The target is a bacterial DUF503 domain-containing protein, with this sequence: MMVAVCQIELYIPGCTSLKEKRFALKSVKTRIRNKFNVSVSEIDKNDKWQRATLGIAFICNDRKIIDSAFTQILTLIEGDVRLEVIDHIVDIY

Our starting binder is a nanobody, numbered sequentially along its chain: QLQLVESGGGLVQAGGSMRLSCAASRNIDDYLVGWHRQAPGKQRELVAKIRDDKTNYADSVKGRFTISRDNTKNTVYLQMNSLKVEDTAVYYCAAQPDKGNYDYWGQGTQVTVSS

Here is the predicted structure of the unmutated complex.
């Protein structure tokens, strides 16, 4: 049994309020949850307009499935014009 | 300090085309550059962005708008085709450094699409 975790650092270019940021993040978190069996939350920079850190986690026994899921999740996020992925870190426990 | 100047806006009939330019005062090869628009009474929205050669578009403009850059001229373009009345807005160019947390903004150029 492995626990896979990904931390994703995001920019929200041109965002001017926490309400606007939360709206964009709620939209993308919902789409991730609808397509993948994962937990997703904003875990840092909750008080910044143009930055967010998302945490994503799930349980899996197969390294190839973990890698594929995080690649697909990153692609989904990168497909949203409102969001720019700055960096990500994957940890497997 | 980076300065951005938009040009190319004006009046165009629905179905027409227009190209906007965003000229930068210095090299912006490493910057994320975006075109935002704001219609009267609406919130500003990002419609297209480019970093390196990777582009992304809002759903409302996909297939009609194309963002591109010419690094030899420090200029980013927005080609707008099949224009609709709802594309009427002030269009702003914005750029940010890869590591920065701030945007540089132009003053905007008006695009008006008449039916």
């Amino acid at each position: 049994m492995m626990v896979a975790v990904c931390q994703i650092e995001l920019y929200i270019p041109g965002c001017t309020s926490l309400k606007e940021k939360r709206f964009a993040l709620k939209s993308v978190k919902t789409r991730i949850r609808n397509k993948f069996n994962v937990s997703v939350s904003e875990i840092d920079k909750n008080d910044k307009w143009q930055r967010a850190t998302l945490g994503i986690a799930f349980i899996c026994n197969d390294r190839k499935i973990i890698d594929s899921a995080f690649t697909q999740i990153l692609t989904l996020i990168e497909g949203d014009v409102r969001l720019e992925v700055i960096d990500h870190i994957v940890d497997i426990y | 300090q980076l300065q951005l100047v938009e040009s190319g806006g004006g009046l165009v009939q629905a179905g027409g085309s227009m190209r906007l330019s965003c000229a930068a005062s210095r090299n912006i090869d490493d910057y994320l550059v975006g075109w935002h628009r704001q219609a009267p009474g609406k919130q500003r929205e990002l419609v297209a962005k480019i970093r390196d050669d990777k582009t992304n578009y809002a759903d409302s403009v996909k297939g009609r708008f194309t963002i591109s850059r010419d690094n030899t001229k420090n200029t980013v373009y927005l080609q707008m085709n099949s224009l609709k009345v709802e594309d009427t807005a002030v269009y702003y160019c914005a750029a940010q450094p890869d590591k920065g947390n701030y945007d540089y903004w132009g003053q905007g150029t008006q695009v008006t699409v008449s039916s």

Every structure and outcome here comes from computation, and none from experiment.

Our first trial makes two binder mutations, Y57→S and Q96→T. Y57, in CDR2, grazes the target's V81, while Q96, in CDR3, brushes its Y11 and Q50. Predicted binding deteriorates versus the start, which remains our working design. The variant has no reliable pose, so we cannot say which mutation is responsible.

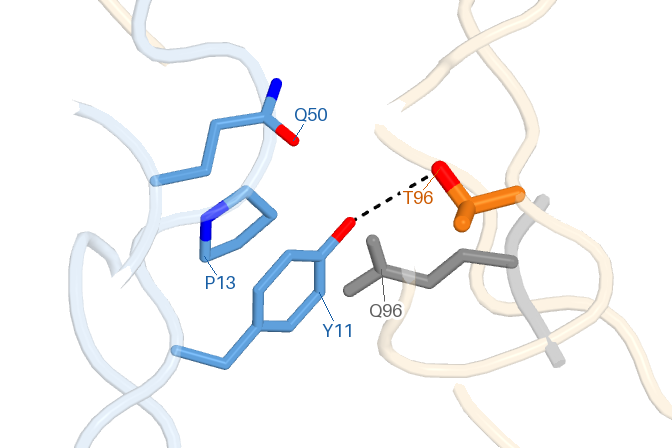
Q96→T near target Y11, P13 and Q50, with the old side chain gray, the new one orange and target residues blue. These views use one predicted model apiece and draw its polar contacts as dashes; some don't hold up in repeat predictions, and the text doesn't count them.

Next comes D103→E in CDR3, where the aspartate hydrogen-bonds to the backbone of target G14. The binder is now predicted to bind more readily, and this becomes the working design. Glutamate keeps that bond, adds hydrogen bonds to target Y11 and Q50, and rests against Y11, although binder L32 loses target P13. The extra methylene probably lets the same carboxylate reach more partners.

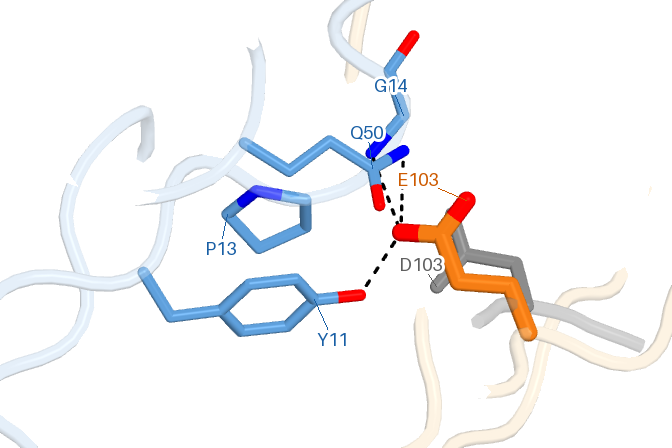
D103→E beside target Y11, G14 and Q50.

Trial three combines K49→Q, N56→R, G100→K and E103→N. In CDR2, K49 forms a salt bridge with target E84 and bonds to the backbone of target V81 and L83, while N56 bonds to that of target E78. G100 skims the target's R51, and E103 has the contacts we just saw. Predicted binding is far worse than the working design's, with no dependable pose. Disturbing several polar anchors together is a plausible cause.

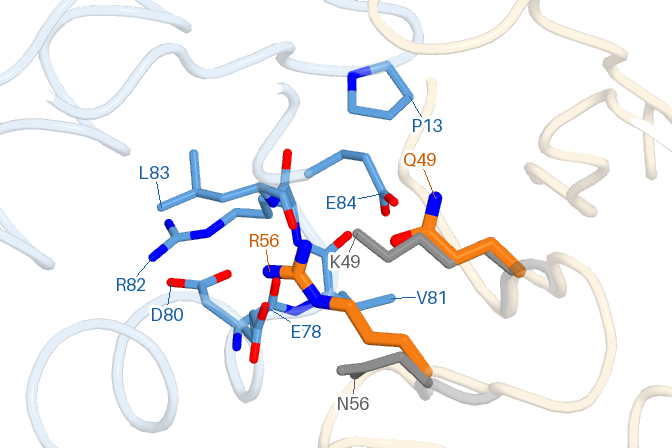
N56→R and K49→Q, laid onto the earlier pose, near target E78, V81 and E84.

Now take N56→Y alone. Besides bonding to target E78, the asparagine lies against target V81. In the prediction, this variant binds far less strongly. It finds no convincing placement, so we can only suspect that the ring is too bulky this close to the target's backbone.

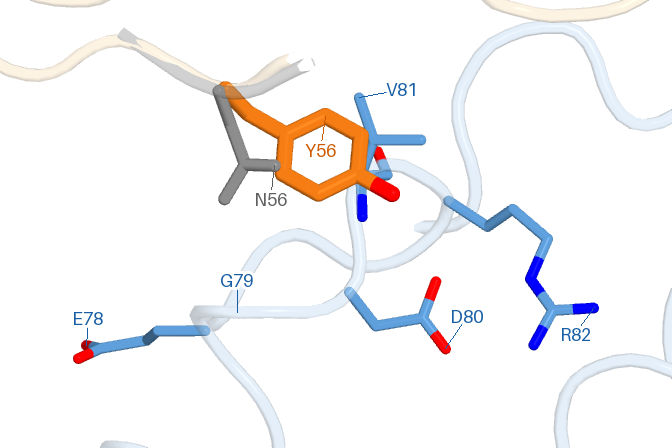
N56→Y, laid onto the earlier pose, near target E78 and V81.

Trial five makes N56→Q, A58→W, Q96→W and E103→Y. N56 and, faintly, A58 touch target V81, while Q96 and E103 both now hydrogen-bond to target Y11. Following these mutations, computed binding is sharply reduced, and no clear pose emerges. Three new aromatic side chains may crowd the interface, though none is tested alone.

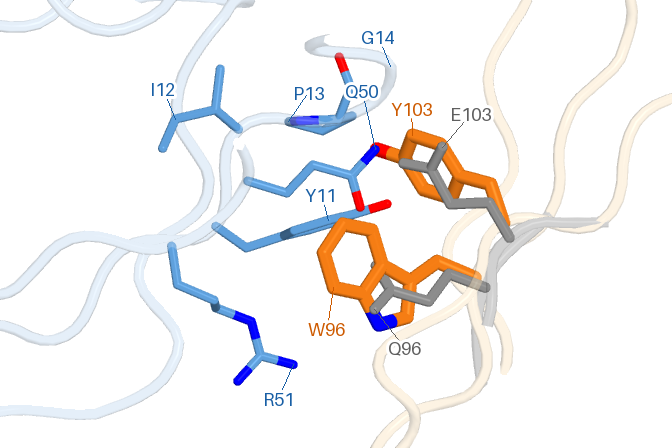
E103→Y and Q96→W, laid onto the earlier pose, near target Y11, G14 and Q50.

We then try Q96→T by itself, replacing a glutamine that both bonds to and leans on target Y11. The variant's predicted grip is far looser than before. There is no trustworthy pose to inspect, but with CDR3 as it stands, the glutamine's reach to Y11 may matter.

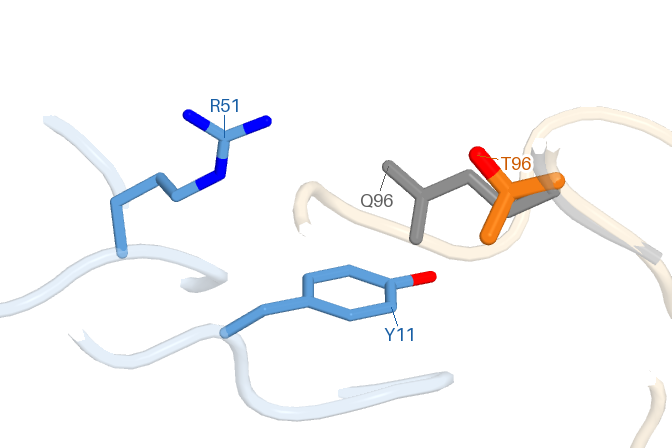
Q96→T, laid onto the earlier pose, near target Y11 and R51.

Trial seven, N56→A, trims the side chain that meets target E78 and V81. Predicted binding deteriorates versus the working design. Alanine still touches V81 but cannot bond to the E78 backbone, and binder W105 loses target G14. This suggests that the asparagine's amide contributes something beyond packing.

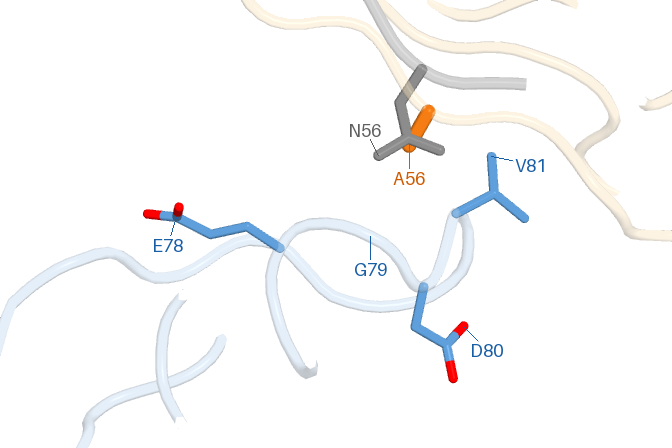
N56→A beside target E78 and V81.

Trial eight pairs P97→D with N101→D in CDR3. The proline has no lasting target contact, and the asparagine only grazes target R51. The binder is now expected to bind less readily. Neither aspartate engages the target consistently, and binder E103 stops packing against target Y11, so the cost may come indirectly, through loop shape.

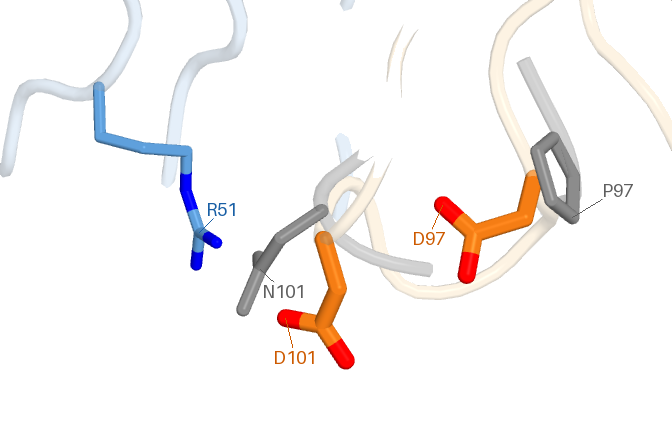
N101→D and P97→D, with target R51.

Trial nine brings D52→G in CDR2, with D98→L, K99→R and N101→D in CDR3. Of the old residues, only N101 has even a light contact, with target R51. Predicted binding is better than the working design's, and we carry all four forward. The L98 backbone now hydrogen-bonds to target R51, and the binder's own R51 gains a bond to the backbone of target V85. The loops may be settling more favorably, but we cannot credit any single mutation.

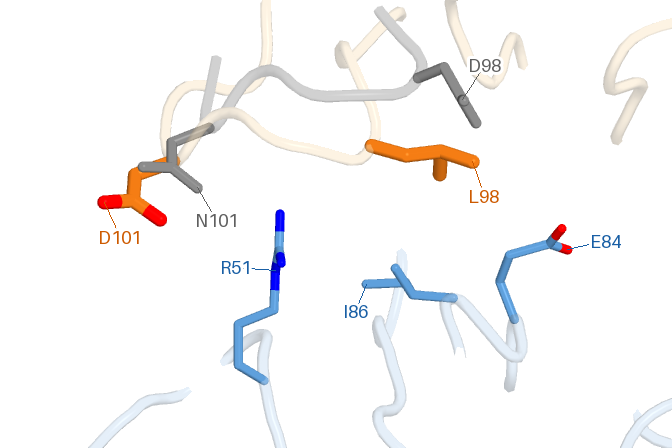
D98→L and N101→D near target R51, E84 and I86.

Next, D101→N reverses one of those, at an aspartate that just brushes target R51. The modelled variant seems to bind about as strongly, so we keep D101. Asparagine makes only glancing contacts with target K48, Q50 and R51, suggesting that this charge matters little at this stage.

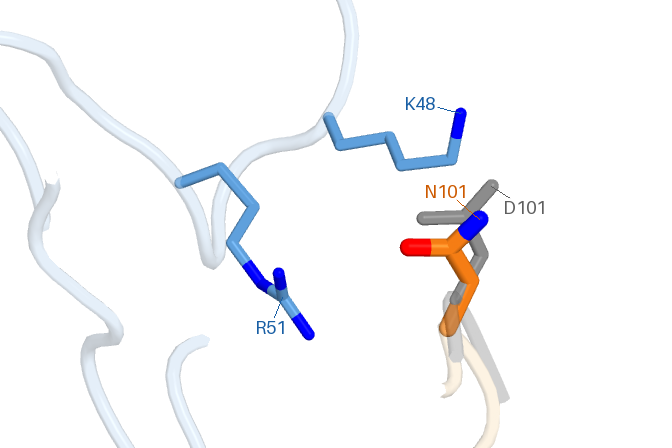
D101→N near target K48 and R51.

R99→K reverses another, at a residue with no persistent target partner. Computed binding is essentially unaltered, and R99 stays. Lysine finds no partner either. The bond from binder L98 to target R51 disappears, so that bond appears dispensable here.

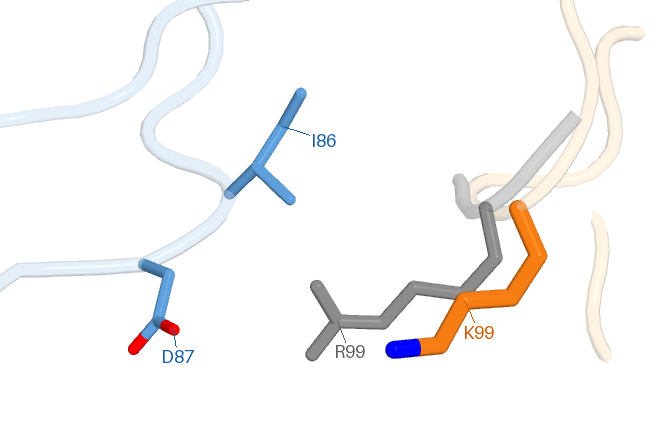
R99→K, with target I86 and D87.

Trial twelve makes P97→D, L98→W, R99→L and E103→L. P97 skims target R51, L98 bonds to it, R99 is unengaged, and E103 holds target Y11, G14 and Q50. The predicted grip is far looser than before, with no credible pose. Leucine cannot make the glutamate's side-chain hydrogen bonds, which is one possible cause among four changes.

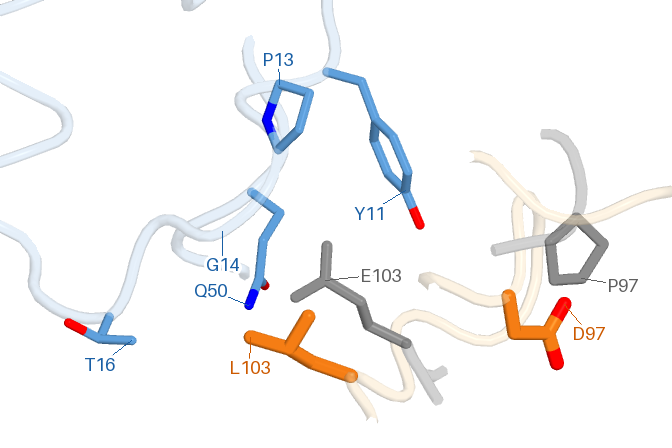
E103→L and P97→D, with target Y11, G14 and Q50.

Trial thirteen combines Q96→T and P97→D. The glutamine bonds to and packs against target Y11, and the proline lightly touches target R51. Predicted binding improves, and both mutations join the working design. T96 keeps the packing without the hydrogen bond, D97 has no stable contact, and binder L98 now also lies against Y11.

Recall that both mutations appeared in earlier trials that fared worse. Perhaps removing the proline lets the loop bring L98, absent in the earlier Q96→T trials, onto the tyrosine ring. A mutation's value evidently depends on its neighbors.

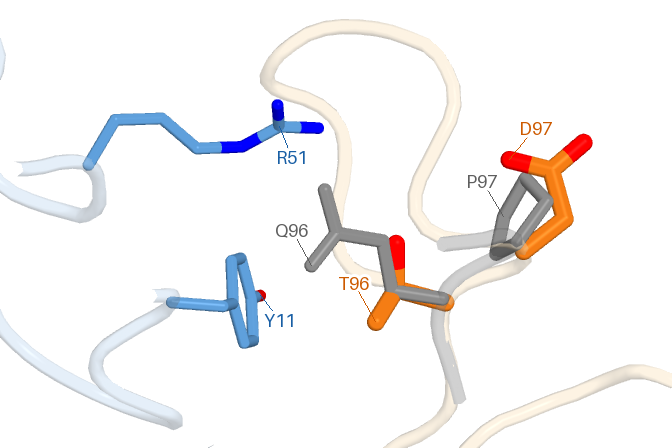
Q96→T and P97→D near target Y11 and R51.

Now E103→Q removes the charge from the side chain that bonds to target Y11, Q50 and G14, while preserving its size. The binder is predicted to bind less readily. Glutamine retains only the Y11 bond, and binder W105 loses target G14. New contacts from binder T96 to target Y11 and from binder D101 to target K48 do not compensate. The carboxylate, with two accepting oxygens, seems to matter as well as the length.

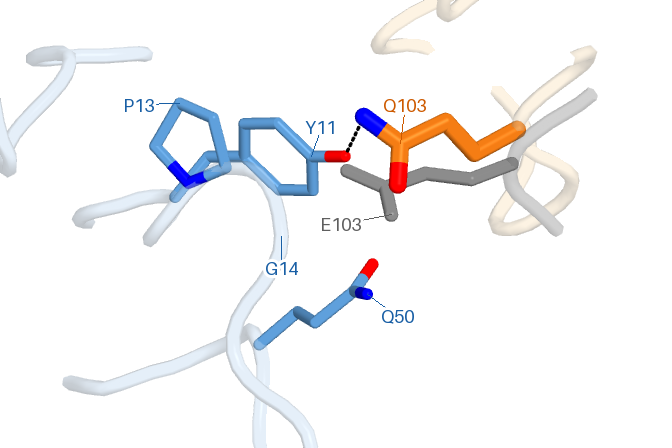
E103→Q beside target Y11, G14 and Q50.

Trial fifteen makes R51→S, A58→K, L98→T and D101→G. Binder R51 pairs with target E84 and bonds to target V85, and A58 grazes target V81. L98 meets target Y11 and R51, while D101 now forms a salt bridge with target K48. Predicted binding is far worse than the working design's. The pose is unresolved, but giving up two salt bridges and a hydrophobic contact together is probably too much.

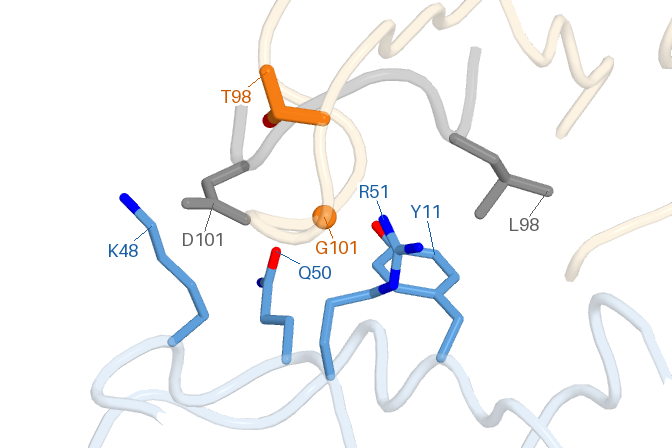
D101→G and L98→T near target Y11, K48 and R51.

Then come N56→Q, Y57→W, T96→V and L98→V. The first two old residues sit by target V81, with N56 bonded to target E78, and the other two rest on target Y11. The modelled variant seems to bind less strongly. Yet the contacts survive, Q56 adds a bond to the backbone of target G79, and V98 reaches target I86. The contacts do not explain this result.

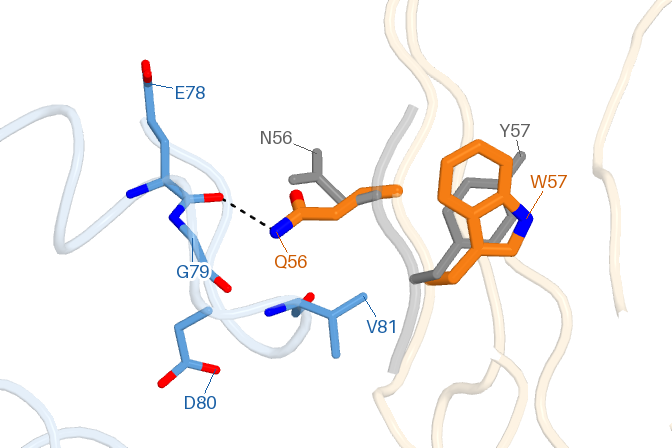
N56→Q and Y57→W near target E78, G79 and V81.

Trial seventeen pairs L32→I in CDR1 with K49→V. L32 lies against target Y11 and E84, and K49 ties together target V81, L83 and E84. Computed binding is greatly reduced. I32 keeps only Y11, V49 scarcely reaches V81, and binder L98 comes off Y11. Losing the lysine's salt bridge and hydrogen bonds is the likelier cause, although the two mutations are not separated.

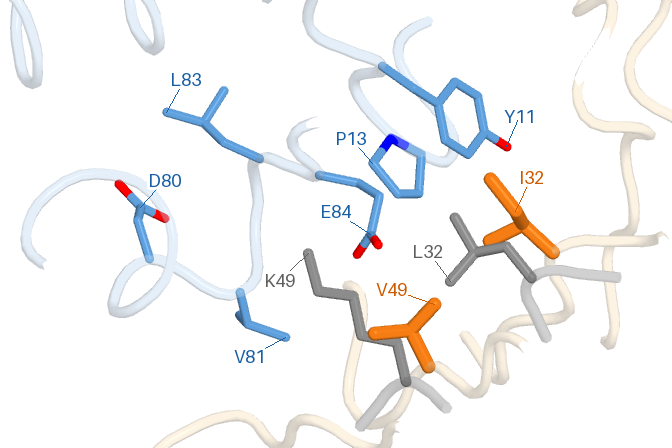
K49→V and L32→I near target Y11, V81, L83 and E84.

Trial eighteen makes R51→S and L98→Y. The binder's arginine holds target E84 and V85, and its leucine contacts target Y11 and R51. The predicted grip is looser than before. S51 merely brushes E84, and Y98 only grazes target I86. Binder R99 gains a backbone bond to target R51 as binder G100 loses one, and binder R44 loses its bond to target G14. Serine is probably too short, and tyrosine may fit poorly in the leucine's place.

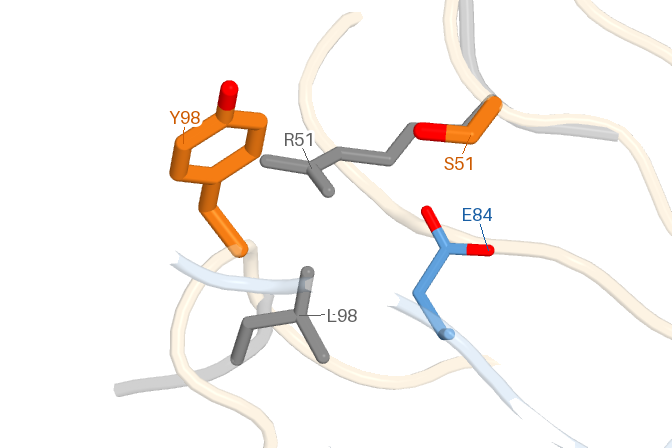
L98→Y and R51→S near target E84, with the old binder laid onto the new pose.

The best design, then, is the one from trial thirteen, carrying D52→G, Q96→T, P97→D, D98→L, K99→R, N101→D and D103→E. It is predicted to bind far better than the start, with a confidently modelled interface.

Here is its sequence: QLQLVESGGGLVQAGGSMRLSCAASRNIDDYLVGWHRQAPGKQRELVAKIRGDKTNYADSVKGRFTISRDNTKNTVYLQMNSLKVEDTAVYYCAATDLRGDYEYWGQGTQVTVSS

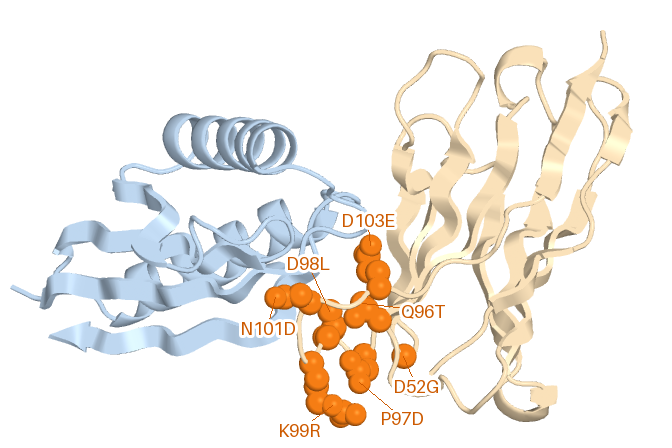
The whole final complex, with the target pale blue, the binder pale orange and side chains that differ from the start as orange spheres.

So what does this target want? The predictions most clearly favor glutamate at binder position 103, with the reach and acceptors to engage target Y11, Q50 and G14. In CDR2 they favor asparagine at 56, bonding to the backbone of target E78. On the evidence of combined mutations, they also favor long, positive side chains at 49 and 51, around target E84.

Against target Y11, the favored arrangement is binder L32, T96 and L98, with the threonine succeeding only alongside D97 in the remodelled loop. Framework residues H36, R44, L46 and W105 meet the target's P13 and G14, though no trial varies them. Position 99 accepts either lysine or arginine, and the salt bridge from binder D101 to target K48 is never tested alone.

The predictions argue against tyrosine or alanine at 56, against shortening or neutralizing E103, and against stripping the positive charges facing target E84. They also favor judging each CDR3 mutation together with the loop around it.